The target is Multiprotein-bridging factor 1: MINHLRELRATRGWSQQHLADQLEVSRQSINAIETGRYDPSLPLAFKIAELFELSIEAVFVSPSREK

The starting nanobody, numbered sequentially along its chain, was: QVQLVESGGGLVQAGGSLRLSCAASGRIFFLLNIGWYRQAPGKQRELVAAIDPQDGTEYGDFVKGRFTISRGNAKNTVYLQMNSLSVEDTAVYYCAAVVARLGRPIPTRDDQYDYWGQGTQVTVSS

The predicted pose of the binder on its target:
Amino acid sequence: MINHLRELRATRGWSQQHLADQLEVSRQSINAIETGRYDPSLPLAFKIAELFELSIEAVFVSPSREK
Amino acid sequence: QVQLVESGGGLVQAGGSLRLSCAASGRIFFLLNIGWYRQAPGKQRELVAAIDPQDGTEYGDFVKGRFTISRGNAKNTVYLQMNSLSVEDTAVYYCAAVVARLGRPIPTRDDQYDYWGQGTQVTVSS
């Protein structure tokens, strides 16, 4: 799924490992999400959005809007 | 990262108008608070105008309706229309940006902004 996680992480100066630690997931999971190879679970999507103080839709592009 | 490039500065006669542009690079333009600050020699930077992702705006007190900030989403650009210019408006104008926070007001202090352009000179002659 298309997303802005890499850009948002960069605005904080965070490494993938630092973001992974904050979210209690592996760095490999962060990389897979950022590249769109893996879609986060809904709970994880909420944690990501709350960490950046954004809505889920601001971080992740709705598949219906990718058409 | 976000990069900001200002344009549109120059020399203008008092009473004249000028439009500044701030082009933002990157995919997160629509998530940014973007503002204009100005600094005259020997003075502190001061807020001119700022706009949030929902087109909410804030203006510095000295603006008094003379300037209008707007967003051109198709070009990832924020504009500052400056009318009724006076010699006191002579300064370097800087574009600045920071990622907006849900439920938070538009930042008005310069230390709340993370990204800065190089500035464009505006000179108002009498």
């Amino acid at each position: 799924m298309i997303n802005h996680l890499r850009e948002l992480r960069a605005t904080r100066g965070w490494s993938q490992q630092h973001l992974a630690d904050q979210l209690e997931v592996s760095r490999q999971s962060i990389n897979a999400i950022e590249t769109g190879r893996y879609d986060p679970s809904l709970p994880l999507a909420f944690k990501i959005a709350e960490l950046f103080e954004l809505s889920i839709e601001a971080v992740f592009v709705s598949p219906s809007r990718e058409k | 990262q976000v990069q900001l490039v200002e344009s549109g500065g120059g020399l203008v006669q008092a009473g004249g108008s000028l439009r500044l542009s701030c082009a933002a690079s990157g995919r997160i333009f629509f998530l940014l608070n973007i503002g204009w600050y100005r600094q005259a020699p020997g003075k502190q930077r001061e807020l001119v105008a700022a706009i949030d992702p929902q087109d909410g705006t804030e203006y510095g007190d000295f603006v008094k309706g003379r300037f209008t900030i707007s967003r051109g989403n198709a070009k990832n650009t924020v504009y500052l229309q400056m009318n009724s210019l006076s010699v006191e408006d002579t300064a370097v104008y800087y574009c600045a940006a920071v990622v907006a926070r849900l439920g938070r007001p538009i930042p008005t202090r310069d230390d709340q902004y993370d990204y800065w352009g190089q500035g464009t000179q505006v000179t108002v002659s009498s």

All structures and binding effects here are computed estimates, and none has been tested experimentally.

## Step 1: Ala100 and Arg101

The replacements p.Ala100Ile/p.Arg101Leu made the binder's CDR3 more hydrophobic. The old residues had no assignable contacts, because the starting design could not be placed reliably on the target. Per the model, binding moved downward relative to the template (the best design so far, here the start). The mutant's placement was also uncertain, leaving the loss unexplained.

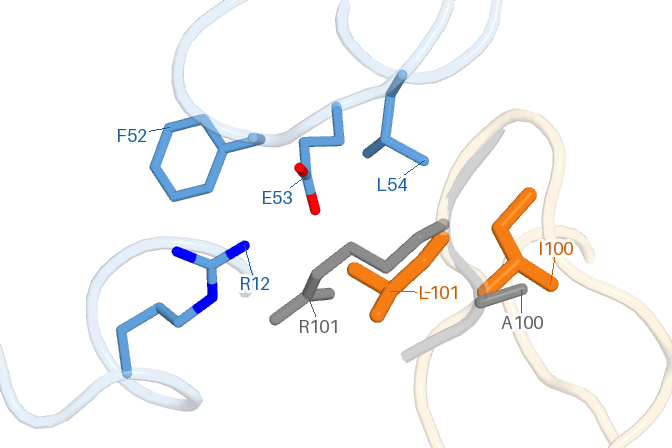
The p.Ala100Ile/p.Arg101Leu replacements, with old side chains gray, new ones orange, and target Arg12, Phe52, Glu53 and Leu54 blue. Here and below, any dashes link polar atoms that lie close in one sampled model; the discussion ignores those that don't recur across predictions.

## Step 2: Leu31 and Tyr115

In p.Leu31Lys/p.Tyr115Ile, CDR1 gained a positive charge and CDR3 lost an aromatic ring, both at positions with unknown partners. This mutant was expected to bind less avidly than the template. No dependable binding mode emerged to implicate either replacement.

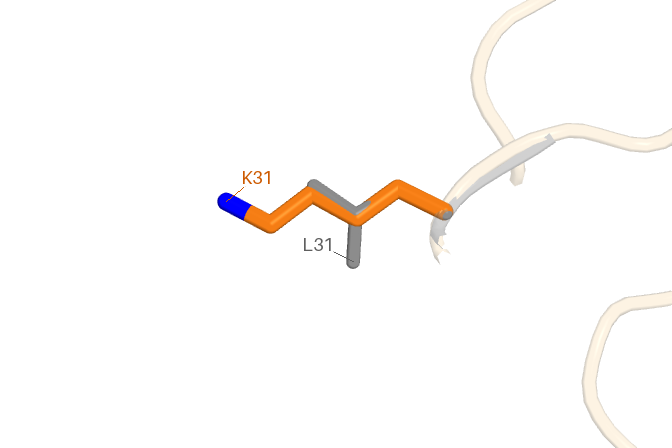
The p.Leu31Lys site, with the old binder overlaid on the new pose and no target residue near enough to draw.

## Step 3: Arg101 and Tyr115

The pair p.Arg101Gln/p.Tyr115Ile removed a charge and a ring from CDR3, neither with established contacts. With these introduced, predicted affinity held about steady, and the template stayed. Binder Gln101 did rest against target Glu53 and hydrogen-bond to it, while binder Ile115 met target Thr11, but these contacts brought no clear gain.

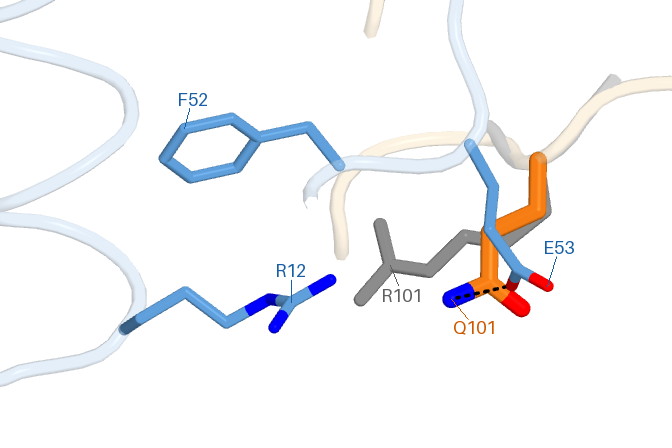
The p.Arg101Gln replacement with target Arg12, Phe52 and Glu53.

## Step 4: Leu31 and Arg104

Next, p.Leu31Tyr/p.Arg104Lys put a larger, aromatic residue in CDR1 and exchanged one cation for another in CDR3. What the originals touched was unresolved. The binder ended up binding worse in the model, and its position was too uncertain to show why.

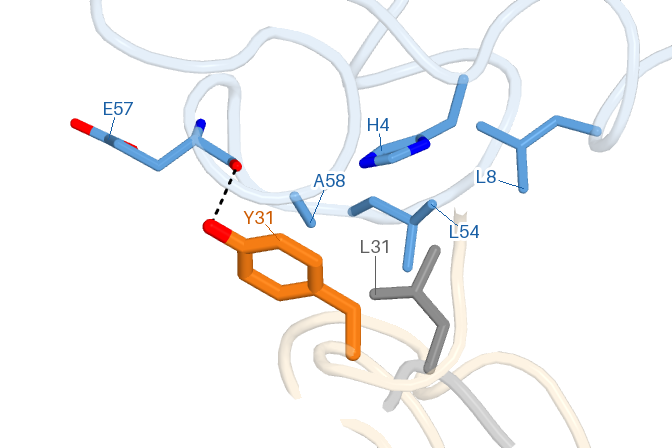
The p.Leu31Tyr replacement with target His4, Leu8, Leu54, Glu57 and Ala58.

## Step 5: Arg27 and Arg101

Two arginines without known partners, in CDR1 and CDR3, became shorter polar residues in p.Arg27His/p.Arg101Asn. Compared with the template, this produced looser predicted binding. Losing positive charge may have mattered, though there was no trustworthy complex to check that against.

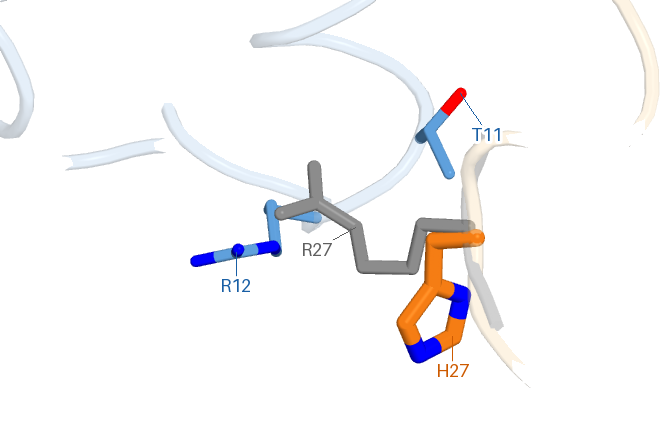
The p.Arg27His replacement with target Thr11 and Arg12, the old binder overlaid on the new pose.

## Step 6: Arg104

The single replacement p.Arg104Tyr traded a CDR3 cation, its contacts still undefined, for a neutral aromatic. Per the model, binding declined from the template's level. The mutant could not be placed with confidence, so a need for charge here was only a guess.

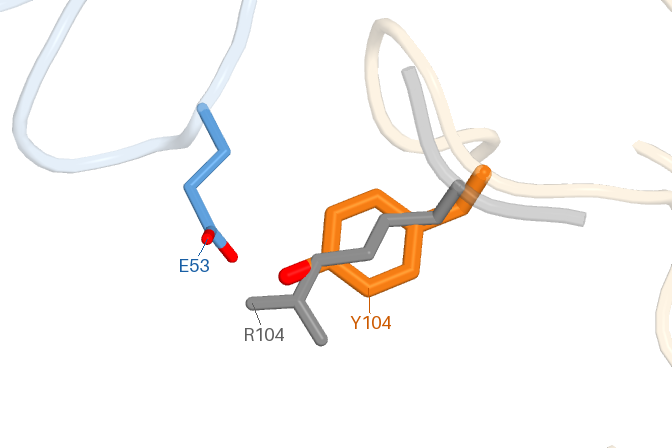
The p.Arg104Tyr replacement with target Glu53.

## Step 7: Arg104 again

At the same unresolved position, p.Arg104Lys kept the charge but changed the group carrying it. This mutant was expected to bind much as the template did, and was not adopted. Its contacts remained uncertain, but the contrast with tyrosine suggested that positive charge was useful. It also pointed to p.Leu31Tyr as the likelier liability in step 4.

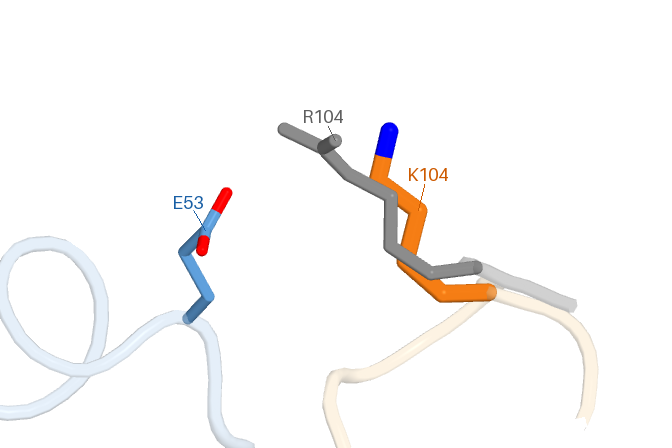
The p.Arg104Lys replacement with target Glu53.

## Step 8: Ile28

In CDR1, p.Ile28Leu moved the branch point of a side chain whose partners were unknown. With leucine introduced, computed affinity stayed roughly level, and the template was retained. There was no reliable interface to interpret.

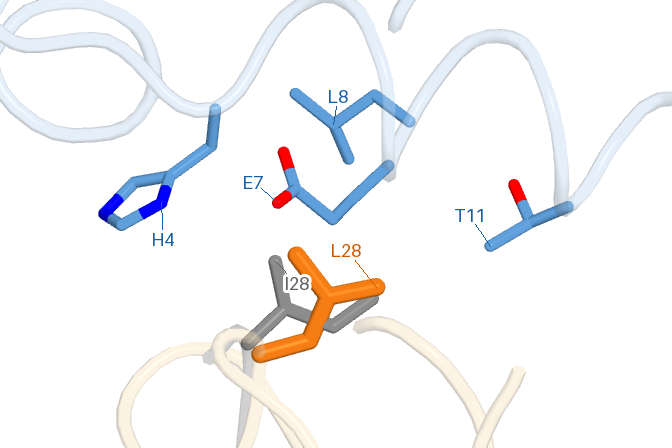
The p.Ile28Leu replacement with target His4, Glu7, Leu8 and Thr11.

## Step 9: Gln54

The replacement p.Gln54Gly removed a polar side chain, with no assigned contacts, from the binder's CDR2. The binder ended up with worse predicted binding. Glycine might have made the loop too flexible, but the complex was too poorly defined to tell.

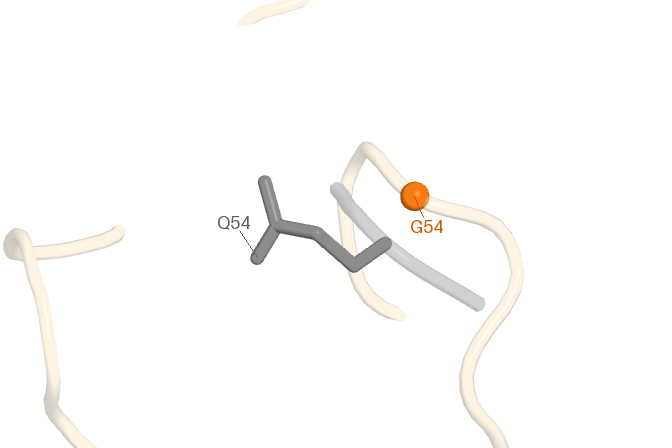
The p.Gln54Gly site, with no target residue close enough to draw.

## Step 10: Leu31 and Arg101

With p.Leu31Gly/p.Arg101Ser, CDR1 and CDR3 each lost a sizeable side chain of undetermined role. Set against the template, the pair produced looser modeled binding. Again no credible binding mode appeared, and the two effects could not be separated.

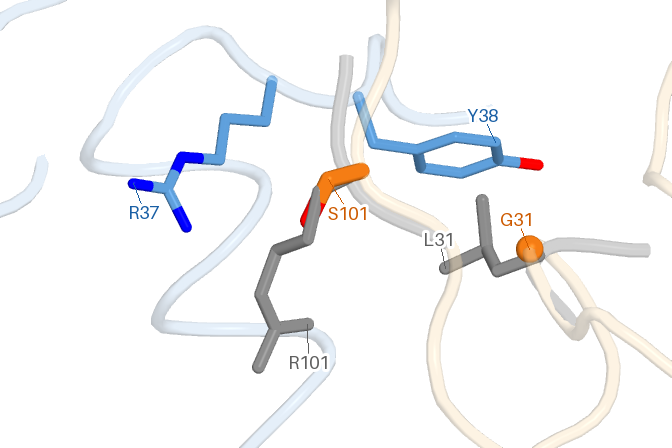
The p.Leu31Gly/p.Arg101Ser replacements with target Arg37 and Tyr38, the old binder overlaid on the new pose.

## Step 11: Phe30 and Ala100

The pair p.Phe30His/p.Ala100Val made a CDR1 ring polar and enlarged a small CDR3 residue. Neither original had defined contacts. Per the model, binding moved upward, and this design became the template.

Binder His30 lay against target His4 and hydrogen-bonded to it, while binder Val100 grazed target Phe52, Glu53 and Leu54. Histidine offers hydrogen bonding that phenylalanine lacks, and beta-branched valine may have steadied the loop. Either or both could explain the gain.

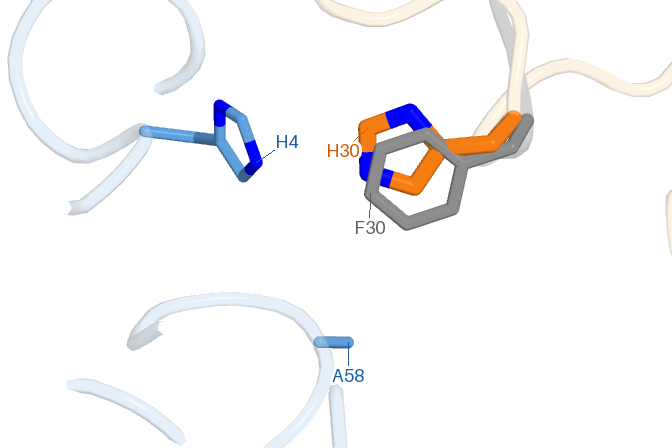
The p.Phe30His replacement with target His4 and Ala58.

## Step 12: Val100

In p.Val100Pro, proline replaced the valine that brushed target Phe52, Glu53 and Leu54. The mutant was predicted to bind less avidly than the template. It could no longer be placed reliably, perhaps because proline restricts the backbone and removes its amide hydrogen, disturbing the shape of CDR3.

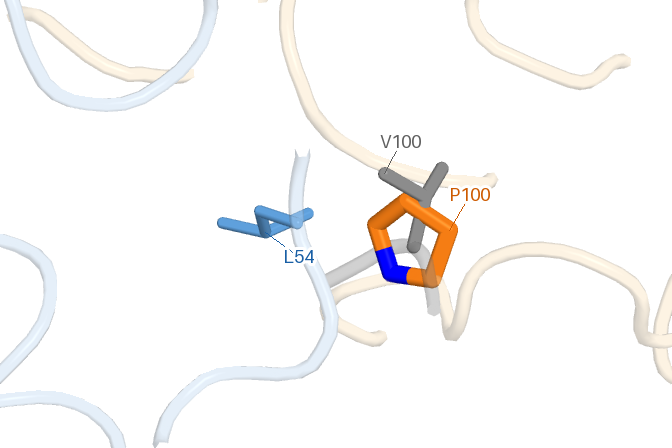
The p.Val100Pro replacement with target Leu54.

## Step 13: Tyr115

The replacement p.Tyr115Met changed a CDR3 residue that leaned on target Thr11, in a helix. With methionine introduced, predicted affinity rose, and the replacement was carried forward. Binder Met115 touched the same threonine, so no new partner explained the gain. A flexible, nonpolar chain may simply have fitted there better than a rigid ring.

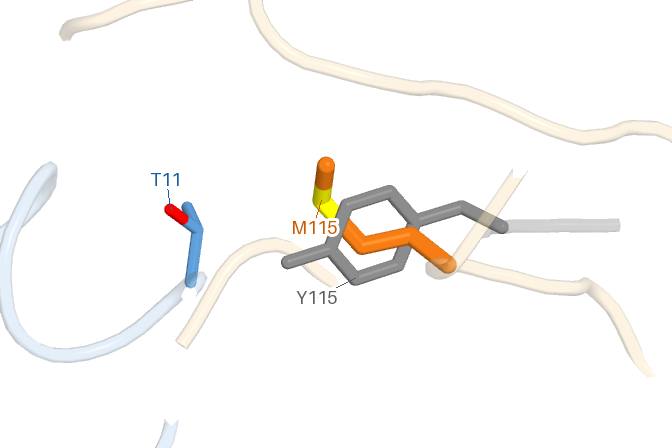
The p.Tyr115Met replacement with target Thr11.

## Step 14: His30 and Val100

The pair p.His30Ser/p.Val100Ala shortened the histidine lying against target His4 and the valine skimming target Phe52, Glu53 and Leu54. The binder ended up binding worse in the model. Its Ser30 made no consistent contact, and its Ala100 only brushed target Leu54. Lost reach at either position was a plausible cause.

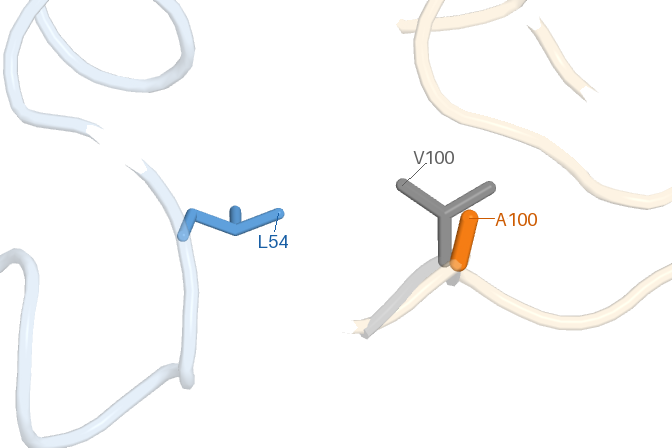
The p.Val100Ala replacement with target Leu54.

## Step 15: Arg27 and Arg101 again

In p.Arg27Trp/p.Arg101Phe, both arginines became aromatics. Binder Arg27 had formed a salt bridge with target Glu7, hydrogen-bonded to the backbone of target Asn3 and rested on target His4. Binder Arg101 had lain against target Glu53 in a salt bridge, though close to the like charge of target Arg12.

Compared with the template, the pair produced far looser predicted binding, and the complex lost its defined arrangement. Neither aromatic can form a salt bridge with glutamate, which probably contributed, although added bulk may also have interfered.

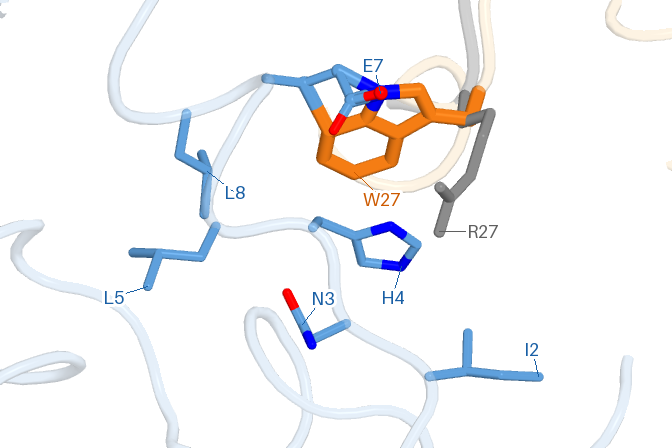
The p.Arg27Trp replacement with target residues including Asn3, His4 and Glu7.

## Step 16: Asp114

The replacement p.Asp114Asn neutralized a CDR3 residue that only just reached target Thr11. Per the model, binding improved, giving a new template. Binder Asn114 hydrogen-bonded to the backbone of that threonine. The likely reason was that asparagine, at nearly the same size, can donate a hydrogen bond to a backbone carbonyl, whereas charged aspartate cannot.

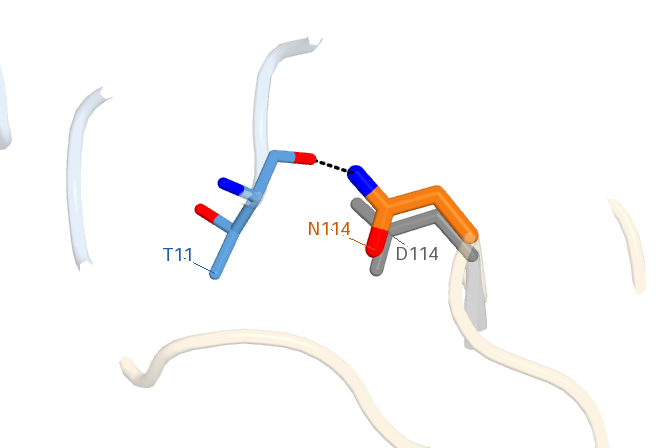
The p.Asp114Asn replacement with target Thr11.

## Step 17: Ile28 again

With p.Ile28Val, the CDR1 residue nestled against target His4 and Glu7 lost one carbon. This mutant was expected to bind less avidly than the template. Valine kept both partners, so the contacts did not explain the loss. Since leucine had been tolerated in the starting background, side-chain volume may have mattered.

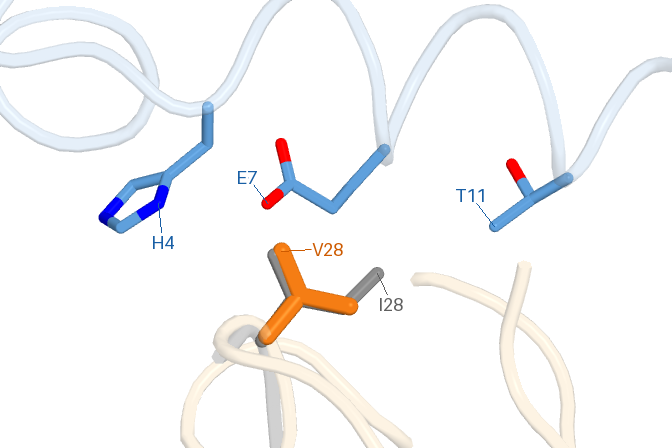
The p.Ile28Val replacement with target His4, Glu7 and Thr11.

## Step 18: Met115

In p.Met115Asn, a short amide replaced the methionine resting on target Thr11. With asparagine introduced, computed affinity fell. Binder Asn115 kept no lasting contact with the target, presumably being too short and polar to cover the threonine as methionine had.

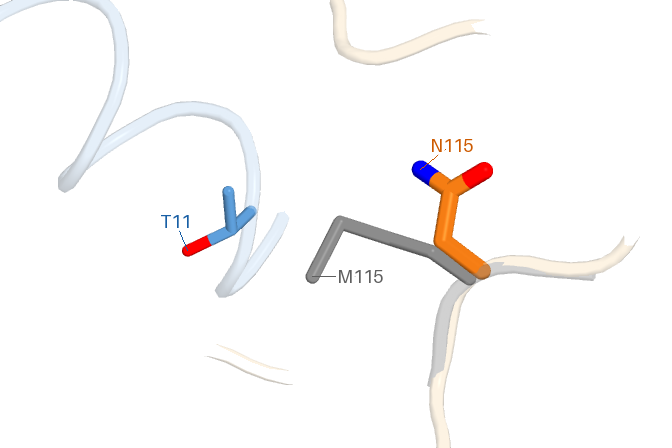
The p.Met115Asn replacement with target Thr11.

## Step 19: Val100 again

The replacement p.Val100Leu lengthened the side chain that lightly touched target Phe52, Glu53 and Leu54. The binder ended up binding about as well as before in the model, so valine stayed. Binder Leu100 sat more fully against target Leu54, and binder Leu102 gained contact with target Ser55. Something may have offset this extra packing, but the contacts did not reveal what.

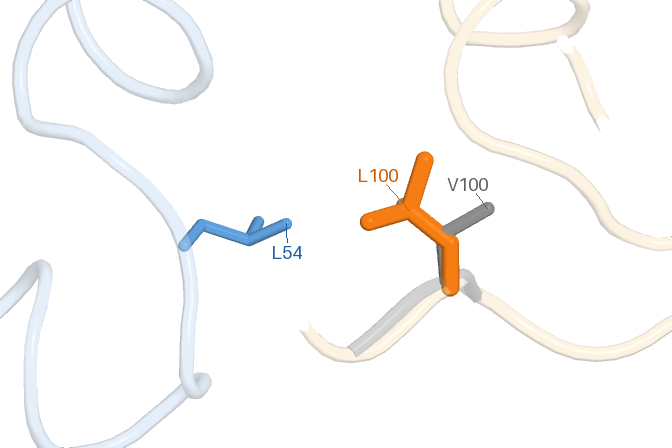
The p.Val100Leu replacement with target Leu54.

## What the predictions favored

The best design came from step 16, carried p.Phe30His/p.Ala100Val/p.Asp114Asn/p.Tyr115Met, and was predicted to bind far better than the start, with moderate confidence in its interface. Its sequence was: QVQLVESGGGLVQAGGSLRLSCAASGRIFHLLNIGWYRQAPGKQRELVAAIDPQDGTEYGDFVKGRFTISRGNAKNTVYLQMNSLSVEDTAVYYCAAVVVRLGRPIPTRDDQYNMWGQGTQVTVSS

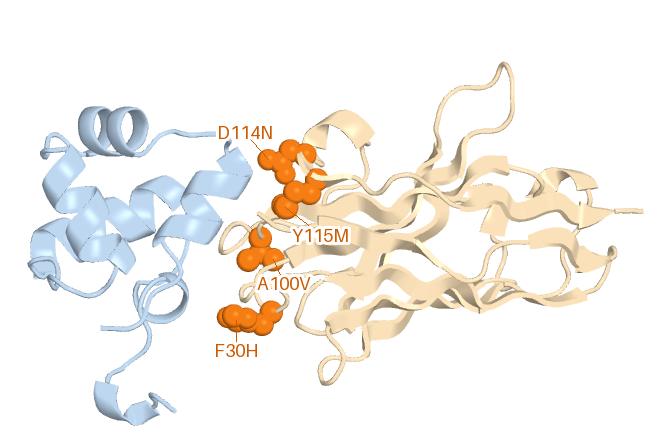
The whole final complex, with the target pale blue, the binder pale orange and side chains that differ from the start as orange spheres.

The predictions favored positive charges facing the target's two interface glutamates. Binder Arg27 paired with target Glu7 and also bonded to the backbone of target Asn3. Target Glu53 formed its final salt bridge with binder Arg104, while binder Arg101 lay against it and binder Leu102 held it through a backbone-to-backbone hydrogen bond.

Around these charges, the modeled interface used medium-sized side chains. In CDR1, His30 met target His4, Ile28 met target His4 and Glu7, and Leu31 met target Ala58. In CDR3, Val99, which was never varied, covered target Leu8, Thr11 and Leu54, and position 100 accepted valine or leucine. The two individually isolated gains both faced target Thr11: a neutral hydrogen-bonding amide at binder position 114 and a long, flexible, nonpolar chain at 115.

The predictions argued against proline at binder position 100, glycine at 54, tyrosine at 104, and shortening Ile28 to valine or Met115 to asparagine. Removing both Arg27 and Arg101, replacing Leu31, or trimming His30 and Val100 also looked unfavorable, though that evidence came from paired replacements.